A binder for this site on the WYL domain-containing protein has to cover small nonpolar patches set among charged side chains. The surface spans helices and an N-terminal loop, and any polar group buried there loses its water and needs a new partner.

Target sequence: MITTIALNELSAAQRRRLAYIEFRVWFYGEVTRKNVLDRFDLATAAGTRDMALYRELAPQNVLYEGKAYRYRSTFTPLFEHREERVLAMLTAGFGEGEPAPLAESLPNAVPARLNQPPLDTLATVTRAIHGGYPLRLTYHSMKTGAVPREIVPHALVDSGLRWHARAYDRTKGEFRDLVLTRMEKVEPIDREDGQYRVQAHELRAADAQWQKVITLELVPHPAHPHPSSIARDFGMGAGGSLQVTLRAAVAGYVLRQWQVDCSPDARLSGRDFRLWLANTTQLQGIDNAVLAPGFV

Starting minibinder sequence: MKELKRPLTVKLEDGSTLTIPAGTEPFSVIPASDDPNMAIAFFRYKGYKLQLLAKYDPEEGEYKVLDVDVVKE

Modelled complex:
């Protein structure tokens, strides 16, 4: 009798669940049976089978500790993981862990992002975000080239073009957005190292720009000849405005990406800027507000 | 687990039933948890694959079936 089982002996549904287990181990550093039960609405017994099967198939990937499987440095993925799906699952909380191979799609033109982080780099950062511990890495600064960094990452940020880790940068003594594709040799700081300990000022709770939430009022650009068409396009209803709540830490990226005229006098061309920020004073004190079009 | 001690009846997706005879041997058995009495046993029967979660009951001297999943090969 053979105690091993091949991955192709499992149903597609079960392989999808095992891919989700692998996703959590790789990108969160841990998985519990409850995670699986909640994600797939399983009875306890089905979750027990899935967890046991993953350990049997990939004993090098997991260590059982504290009622969870924990990431091991000998990890080698059993499943294919694609960057876009991984990032969607990490940030939106939905999507399946295993790609849908052979699935047909409608004719489309959805180009890949130019700046996709390598999965190993992403996973090392996201495990540190989840686990609350610091990293050492080489950072390829556009200003100074390759330099060492110690960081305490606490969130992922999408600027529209590229993904960042928002982190306390110990080298700079401040919170910064670091581009994931510019990171090299990203490793946890050893628990026995004196630099392992994270201080209160390095945590997400101490990041004032992250903690600050603002409400932006977006209206059709005053110079545009068809304000009702803009209002329809953005779902503004009869009131003609849209309120958006977001973190100060991302405000500049978002306003640039949406091409919102943030000048107090609406001086940017309504042809190029469909929207105007009616409450520009909300941007005062925001570090990245310099990115907002027309803001002074 | 070396074999089923009792016939196992499962309901298929089409509403019909499948009965796996006593004496049928699994093609694989793996541990289900740190509990040494818990196991997962894998069966093939009449074009189906079955996964059983079972716990050994020392008082009865046999495995109690806790859950069964069945798929067509």
């Amino acid at each position: 009798m053979i105690t091993t089982i091949a991955l192709n002996e499992l149903s597609a549904a079960q392989r999808r669940r095992l891919a989700y287990i692998e996703f959590r181990v790789w990108f969160y550093g841990e998985v519990t049976r409850k995670n699986v039960l909640d994600r797939f609405d399983l009875a306890t017994a089905a979750g027990t089978r899935d967890m046991a099967l993953y350990r049997e198939l990939a004993p090098q990937n997991v260590l059982y500790e504290g009622k969870a499987y924990r990431y091991r440095s000998t990890f080698t993925p059993l499943f294919e993981h694609r960057e876009e799906r991984v990032l969607a699952m990490l940030t939106a909380g939905f999507g399946e862990g295993e790609p849908a191979p052979l699935a047909e799609s409608l004719p489309n033109a959805v180009p890949a992002r130019l700046n996709q982080p390598p999965l190993d780099t992403l996973a090392t950062v996201t495990r540190a975000i989840h686990g609350g511990y610091p990293l050492r890495l080489t950072y390829h600064s556009m200003k100074t080239g390759a330099v060492p960094r110690e960081i305490v990452p606490h969130a992922l940020v999408d600027s529209g073009l590229r993904w960042h880790a928002r982190a306390y940068d110990r080298t700079k003594g401040e919170f910064r957005d670091l581009v994931l594709t510019r990171m090299e040799k990203v490793e946890p700081i050893d628990r026995e190292d004196g630099q392992y300990r994270v201080q209160a000022h390095e945590l997400r709770a101490a990041d004032a720009q992250w903690q600050k939430v603002i409400t932006l009022e977006l209206v059709p650009h005053p110079a545009h000849p068809h304000p009702s068409s803009i209002a329809r396009d953005f779902g503004m209803g009869a009131g003609g405005s849209l309120q958006v709540t977001l973190r100060a830490a991302v405000a500049g990226y978002v306003l640039r990406q949406w091409q919102v005229d943030c000048s107090p006098d609406a001086r940017l061309s309504g042809r190029d800027f469909r929207l105007w920020l009616a409450n520009t004073t909300q941007l005062q004190g925001i570090d990245n507000a310099v990115l907002a079009p027309g803001f002074v | 687990m070396k074999e089923l001690k009792r016939p196992l009846t499962v309901k298929l997706e089409d509403g019909s039933t499948l009965t796996i005879p006593a004496g049928t041997e699994p093609f694989s058995v793996i541990p289900a948890s740190d509990d040494p009495n818990m196991a997962i046993a894998f069966f093939r029967y009449k074009g189906y694959k079955l996964q059983l979660l079972a716990k050994y009951d020392p008082e009865e001297g046999e495995y109690k079936v806790l859950d069964v999943d069945v798929v067509k090969e």

All structures and binding outcomes described here are computed predictions, and none comes from an assay.

At the start, the binder's I40, Q51, L53 and D67 surround the target's R49. Binder I30 and F42 rest on target L53, while binder R44 and K49 form salt bridges with target E9. Each variant is made from the reference, the best design so far, and compared with it. Mutations always refer to the binder.

S28→E ranks far lower than the starting design. The serine, on strand 3, hydrogen-bonds to the backbone of target T4, whereas the variant cannot be placed reliably on the target. A longer, charged side chain may be hard to accommodate against this loop.

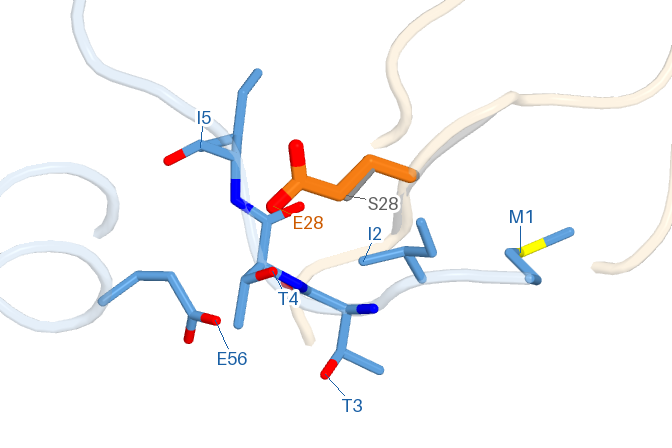
S28→E laid onto the reference pose near target T3, T4 and I5, with the old side chain gray, the new one orange and target residues blue. Only one of the repeated predictions is pictured each time, with dashes for its possible hydrogen bonds; the discussion ignores those that don't recur across predictions.

K2→Y with I40→W ranks far lower. Binder K2 lies in a loop without lasting target contact, while I40, on strand 4, rests against target R49. No dependable complex emerges. Crowding by the large indole is plausible, though the two mutations are not separated.

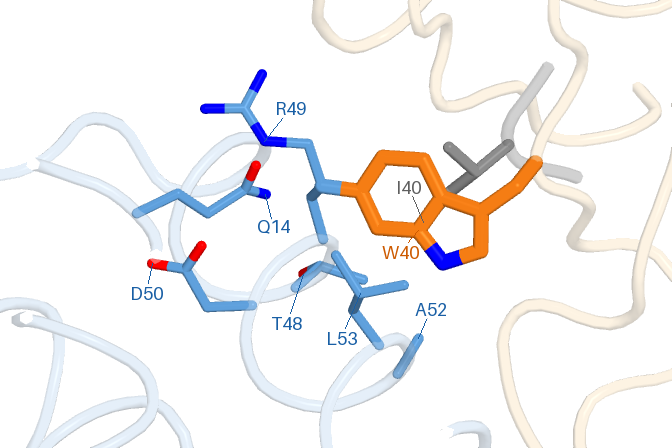
I40→W beside target R49, A52 and L53.

With S28→N, the design ranks lower. Asparagine gives up the hydrogen bond to target T4 and leans on target I5, as binder I30 now does too. The added packing apparently does not make up for losing the serine's fit.

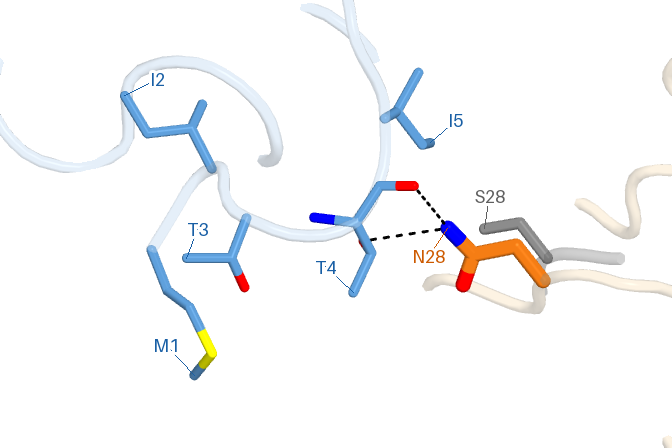
S28→N beside target T3, T4 and I5.

The pair F27→L and D69→V ranks lower. Binder F27 only grazes target M1, I5 and E9, and leucine keeps no stable contact. On strand 6, valine presses against target R49, which the aspartate only brushed. However, binder Q51 and L53 lose their contacts with that arginine, and binder K49 loses its bridge to target E9. Trading polar bonds for nonpolar contact may be the cost, but either mutation could be responsible.

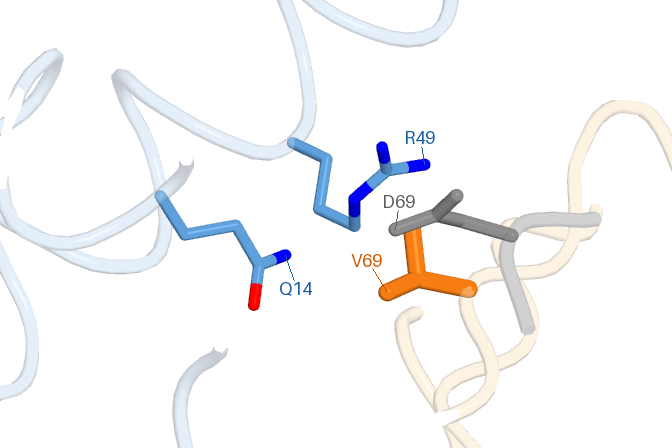
D69→V beside target Q14 and R49.

Combining F27→L with Q51→H ranks far lower. The glutamine, on strand 5, hydrogen-bonds to both Q14 and R49 of the target, and a rigid imidazole may be unable to do the same. The variant has no trustworthy bound structure to confirm this, and losing the F27 ring may contribute.

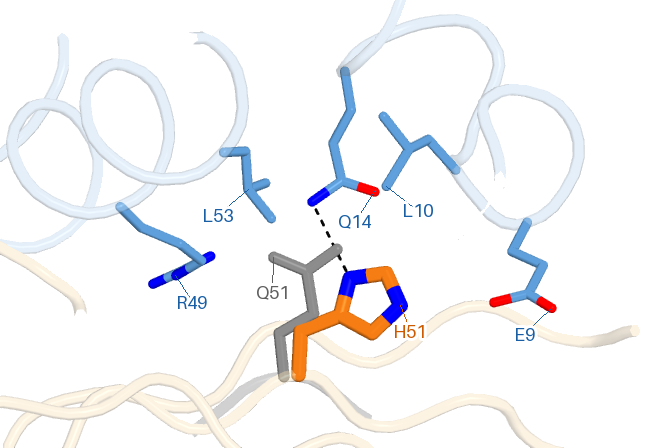
Q51→H among target L10, Q14 and R49.

A variant carrying I30→W and D34→S ranks far lower. In the reference, I30 on strand 3 lies against target A52, L53 and E56, and the binder's loop residue D34 skims target R55 and Y64. The variant's placement is uncertain, so excess bulk at position 30 is only one possible explanation.

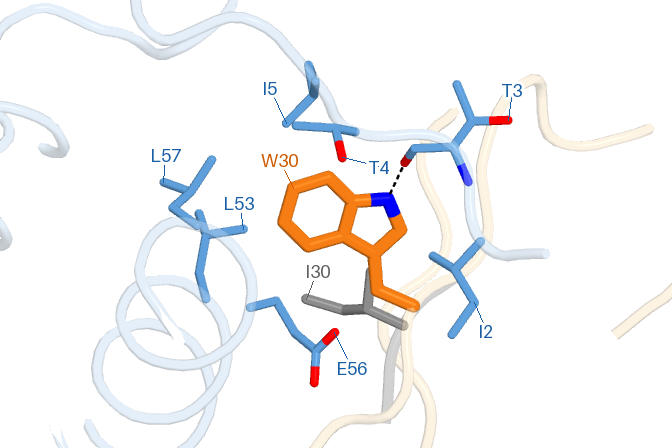
I30→W near target I5, L53 and E56.

S28→D ranks lower. Aspartate packs against target I5 and hydrogen-bonds to its backbone, in place of the serine's bond to target T4. A backbone bond alone thus seems insufficient, and its location or the added charge may matter.

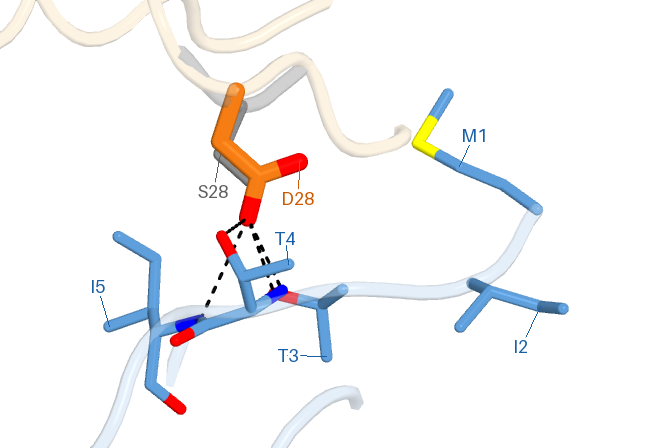
S28→D alongside target T3, T4 and I5.

The mutation L53→Y ranks far lower. This binder leucine, on strand 5, fits against target A45, T48 and R49, and with tyrosine no convincing arrangement is found. The helix face probably leaves too little room for a long aromatic side chain.

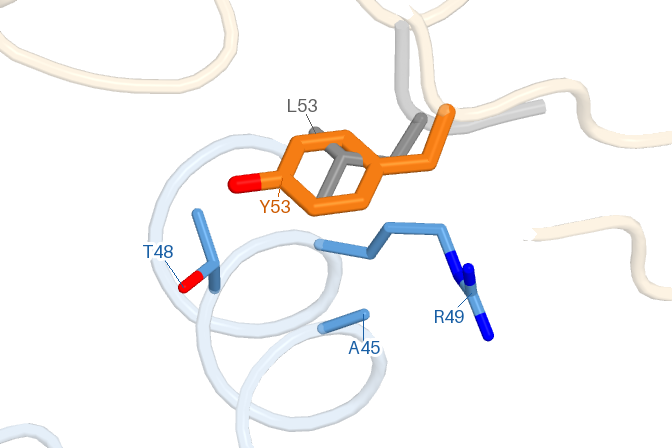
Binder L53→Y facing target A45, T48 and R49.

D67→L, on strand 6, ranks lower. Aspartate touches target A45 and forms a salt bridge with target R49. Leucine covers both, along with target A46, but cannot balance the charge. Binder D69 takes up a bridge to the arginine, while binder L53 comes away from target T48 and R49, and binder V71 from target S11. The new packing seems to come at its neighbors' expense.

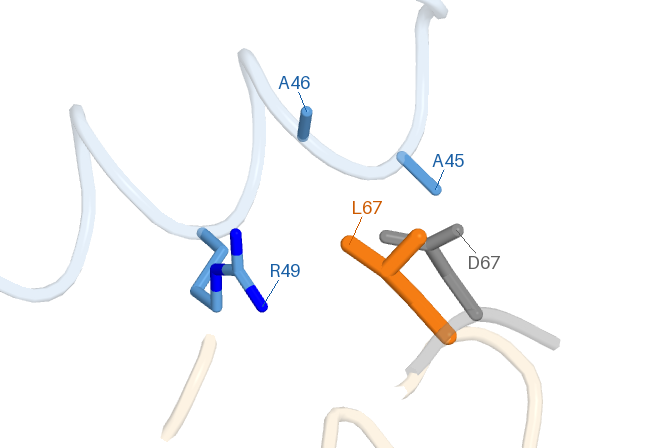
D67→L beside target A45, A46 and R49.

D69→E ranks higher. Where aspartate scarcely reached target R49, glutamate forms a salt bridge with it and a hydrogen bond to target S11. One more methylene appears to bring the same charge within range. Packing is also gained by binder P31, I40 and Q51, against target E56, L53 and R49 respectively. This variant becomes the reference, and E69 is carried forward.

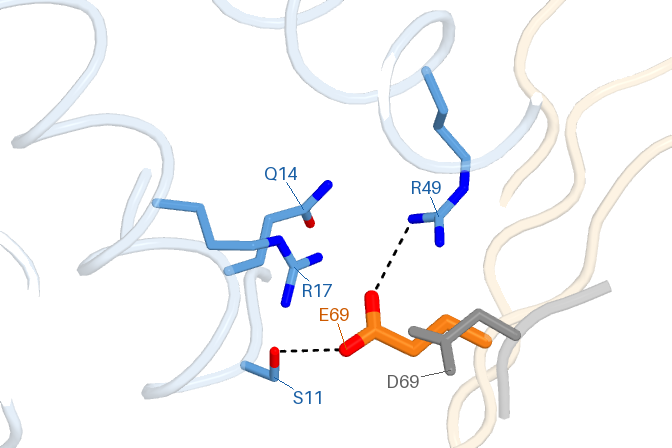
D69→E among target S11, Q14, R17 and R49.

Against this new reference, S28→R with V71→A ranks far lower. The bond to target T4 disappears, and the arginine pairs with target E9 while binder K49 loses its own bridge there, which suggests competition for one carboxylate. Position 71 makes only glancing contact with target S11, as either valine or alanine.

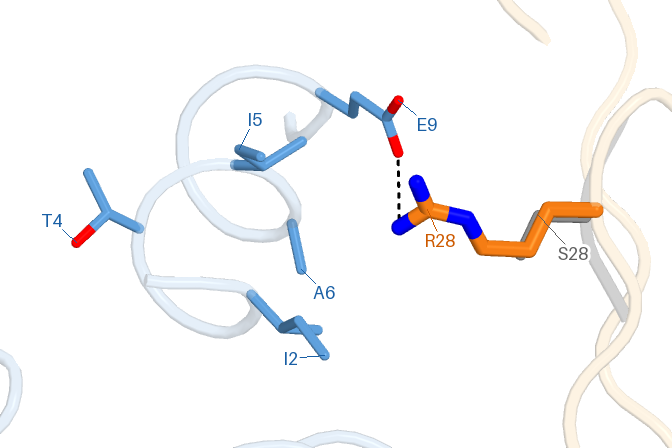
S28→R near target T4, I5 and E9.

Together, Q51→N and L66→Q rank far lower. Asparagine keeps hydrogen bonds to target Q14 and R49 and adds a backbone bond with the latter, but no longer packs against it. Position 66 stays at the fringe of target A45. Elsewhere, binder P31 leaves target E56, while new contacts form with target N8, E9 and Q14. These mixed changes do not readily explain so large a drop.

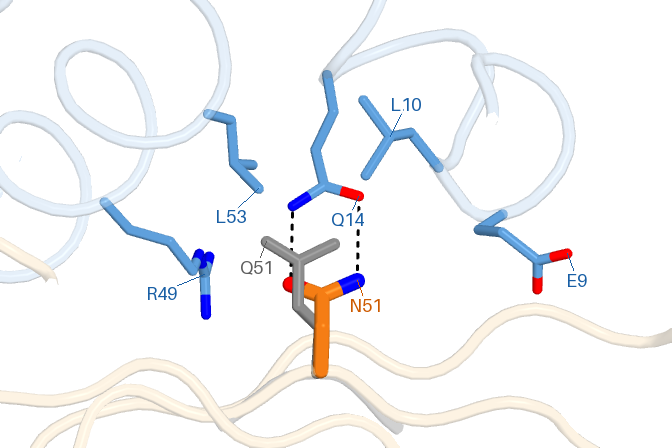
Q51→N among target L10, Q14 and R49.

F27→L plus D67→E ranks far lower. Glutamate retains the aspartate's packing against target A45 and A46 and its bridge to target R49, while leucine loses the faint contacts with target I5 and E9. Binder E69 now packs against the arginine and Q51 ceases to. The contacts change too little to account for the result.

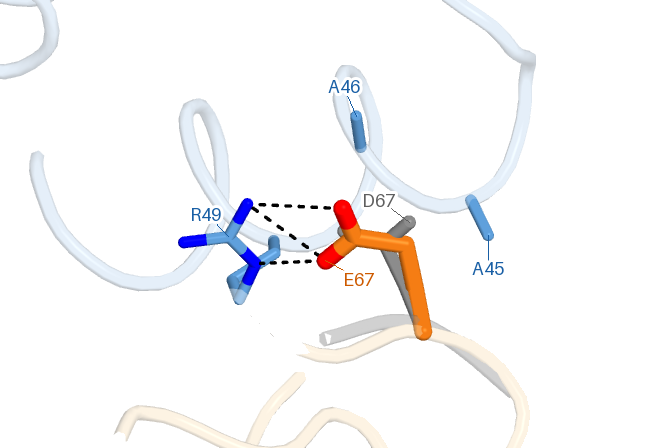
D67→E beside target A45, A46 and R49.

With I40→K, the design ranks far lower. The isoleucine sits against target R49 and L53, and the lysine variant settles into no reliable complex. A positive charge in a nonpolar contact next to an arginine is likely to be unfavorable.

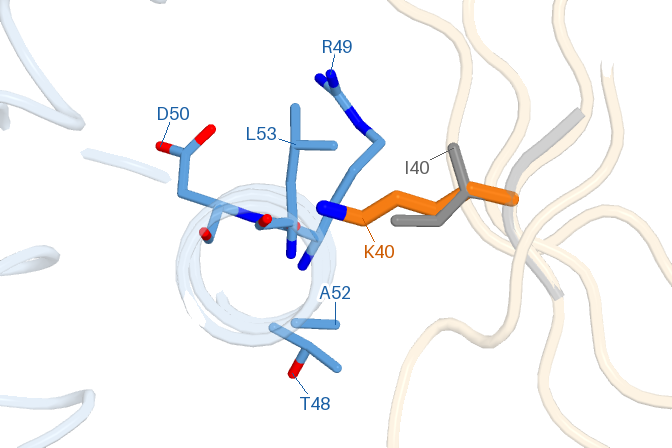
I40→K laid onto the reference pose near target R49, A52 and L53.

I30→Y ranks far lower. In the current reference, the isoleucine packs against target E56. Tyrosine keeps that contact, adds target I5 and L53, and hydrogen-bonds to the I5 backbone, while other binder residues gain contacts too. These gains leave the fall unexplained, and show that a busier interface need not mean stronger predicted binding.

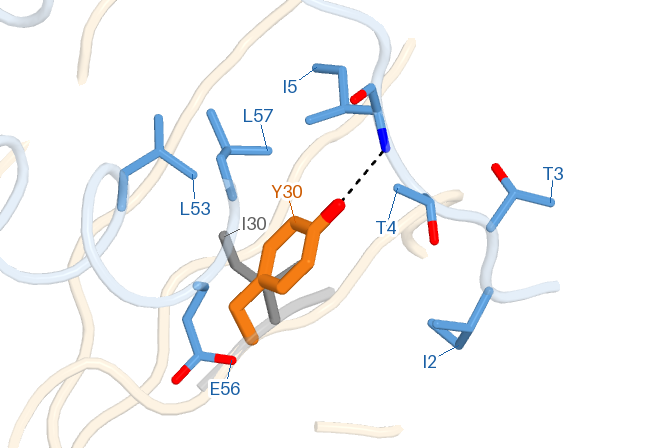
I30→Y near target I5, L53 and E56.

S28→R by itself ranks far lower. Arginine lies against target I5 without the serine's bond to target T4. Binder P31 and I40 lose their packing with target E56 and L53, and binder K49 loses its bridge to target E9, so the long side chain seems to disturb the wider fit.

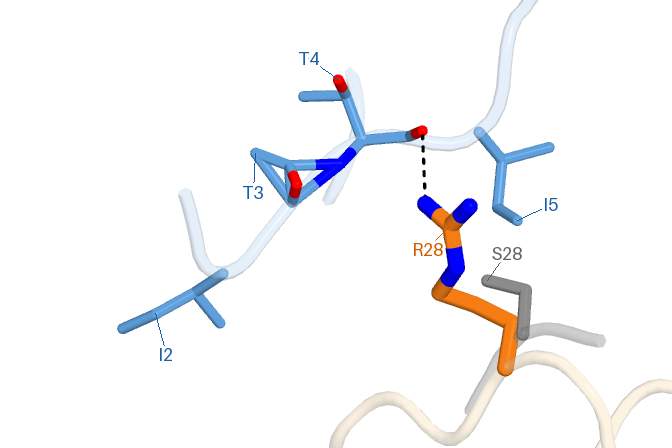
S28→R beside target T3, T4 and I5.

S28→R with A32→V ranks higher, and both mutations are kept. Here the arginine rests on target T3 and preserves the hydrogen bond to the T4 backbone. In the binder loop after strand 3, valine packs against target A52, which alanine hardly reached, and its neighbors S33 and D34 gain hydrogen bonds to target E56 and Y69. In exchange, binder P31 and I40 lose their packing with target E56 and R49, and binder R44 loses its bridge to target E9. Since S28→R alone ranks far lower, A32→V makes the difference, perhaps by seating the loop against the helix. Valine is not tried alone, so whether arginine adds anything remains open.

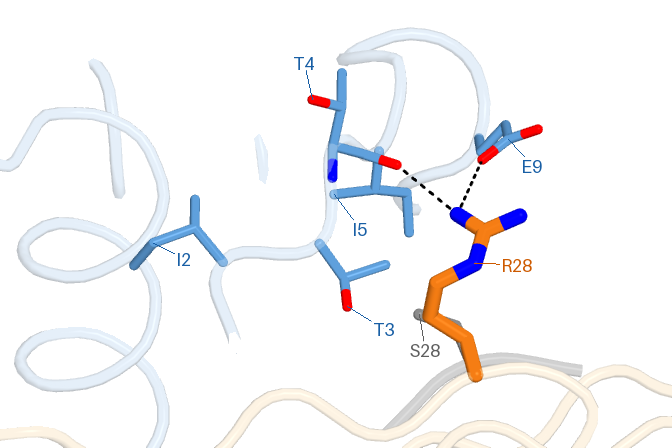
S28→R near target T3, T4, I5 and E9.

The best design overall carries S28→R, A32→V and D69→E. It ranks far higher than the start, and its interface is predicted with confidence.

Final sequence: MKELKRPLTVKLEDGSTLTIPAGTEPFRVIPVSDDPNMAIAFFRYKGYKLQLLAKYDPEEGEYKVLDVEVVKE

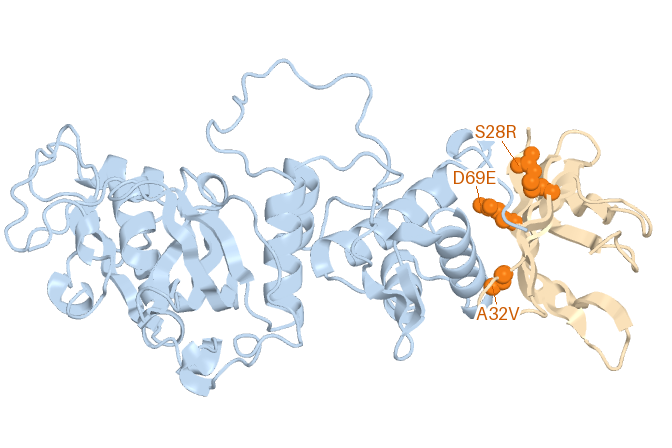
The final complex, with the target pale blue, the binder pale orange and the side chains changed by S28→R, A32→V and D69→E as orange spheres.

The predictions favor a binder that surrounds target R49 with side chains of suitable charge and length. Aspartate at 67 and glutamate at 69 supply salt bridges, with the glutamate also reaching target S11 and R17. Glutamine at 51 links the arginine to target Q14.

For the nonpolar contacts, they favor moderate aliphatic side chains at binder positions 30, 40 and 53, with F42 covering target I5 and L10. Valine at 32 suits target A52, alongside hydrogen bonds from binder S33 and D34. Position 28 does best when it bonds to the backbone of target T4, either as serine or as arginine accompanied by V32.

The predictions disfavor acids or asparagine at 28, arginine there without V32, lysine at 40 and leucine at 67. Every variant with a large aromatic at 30, 40 or 53 also ranks far lower, although the tryptophans appear only alongside other mutations.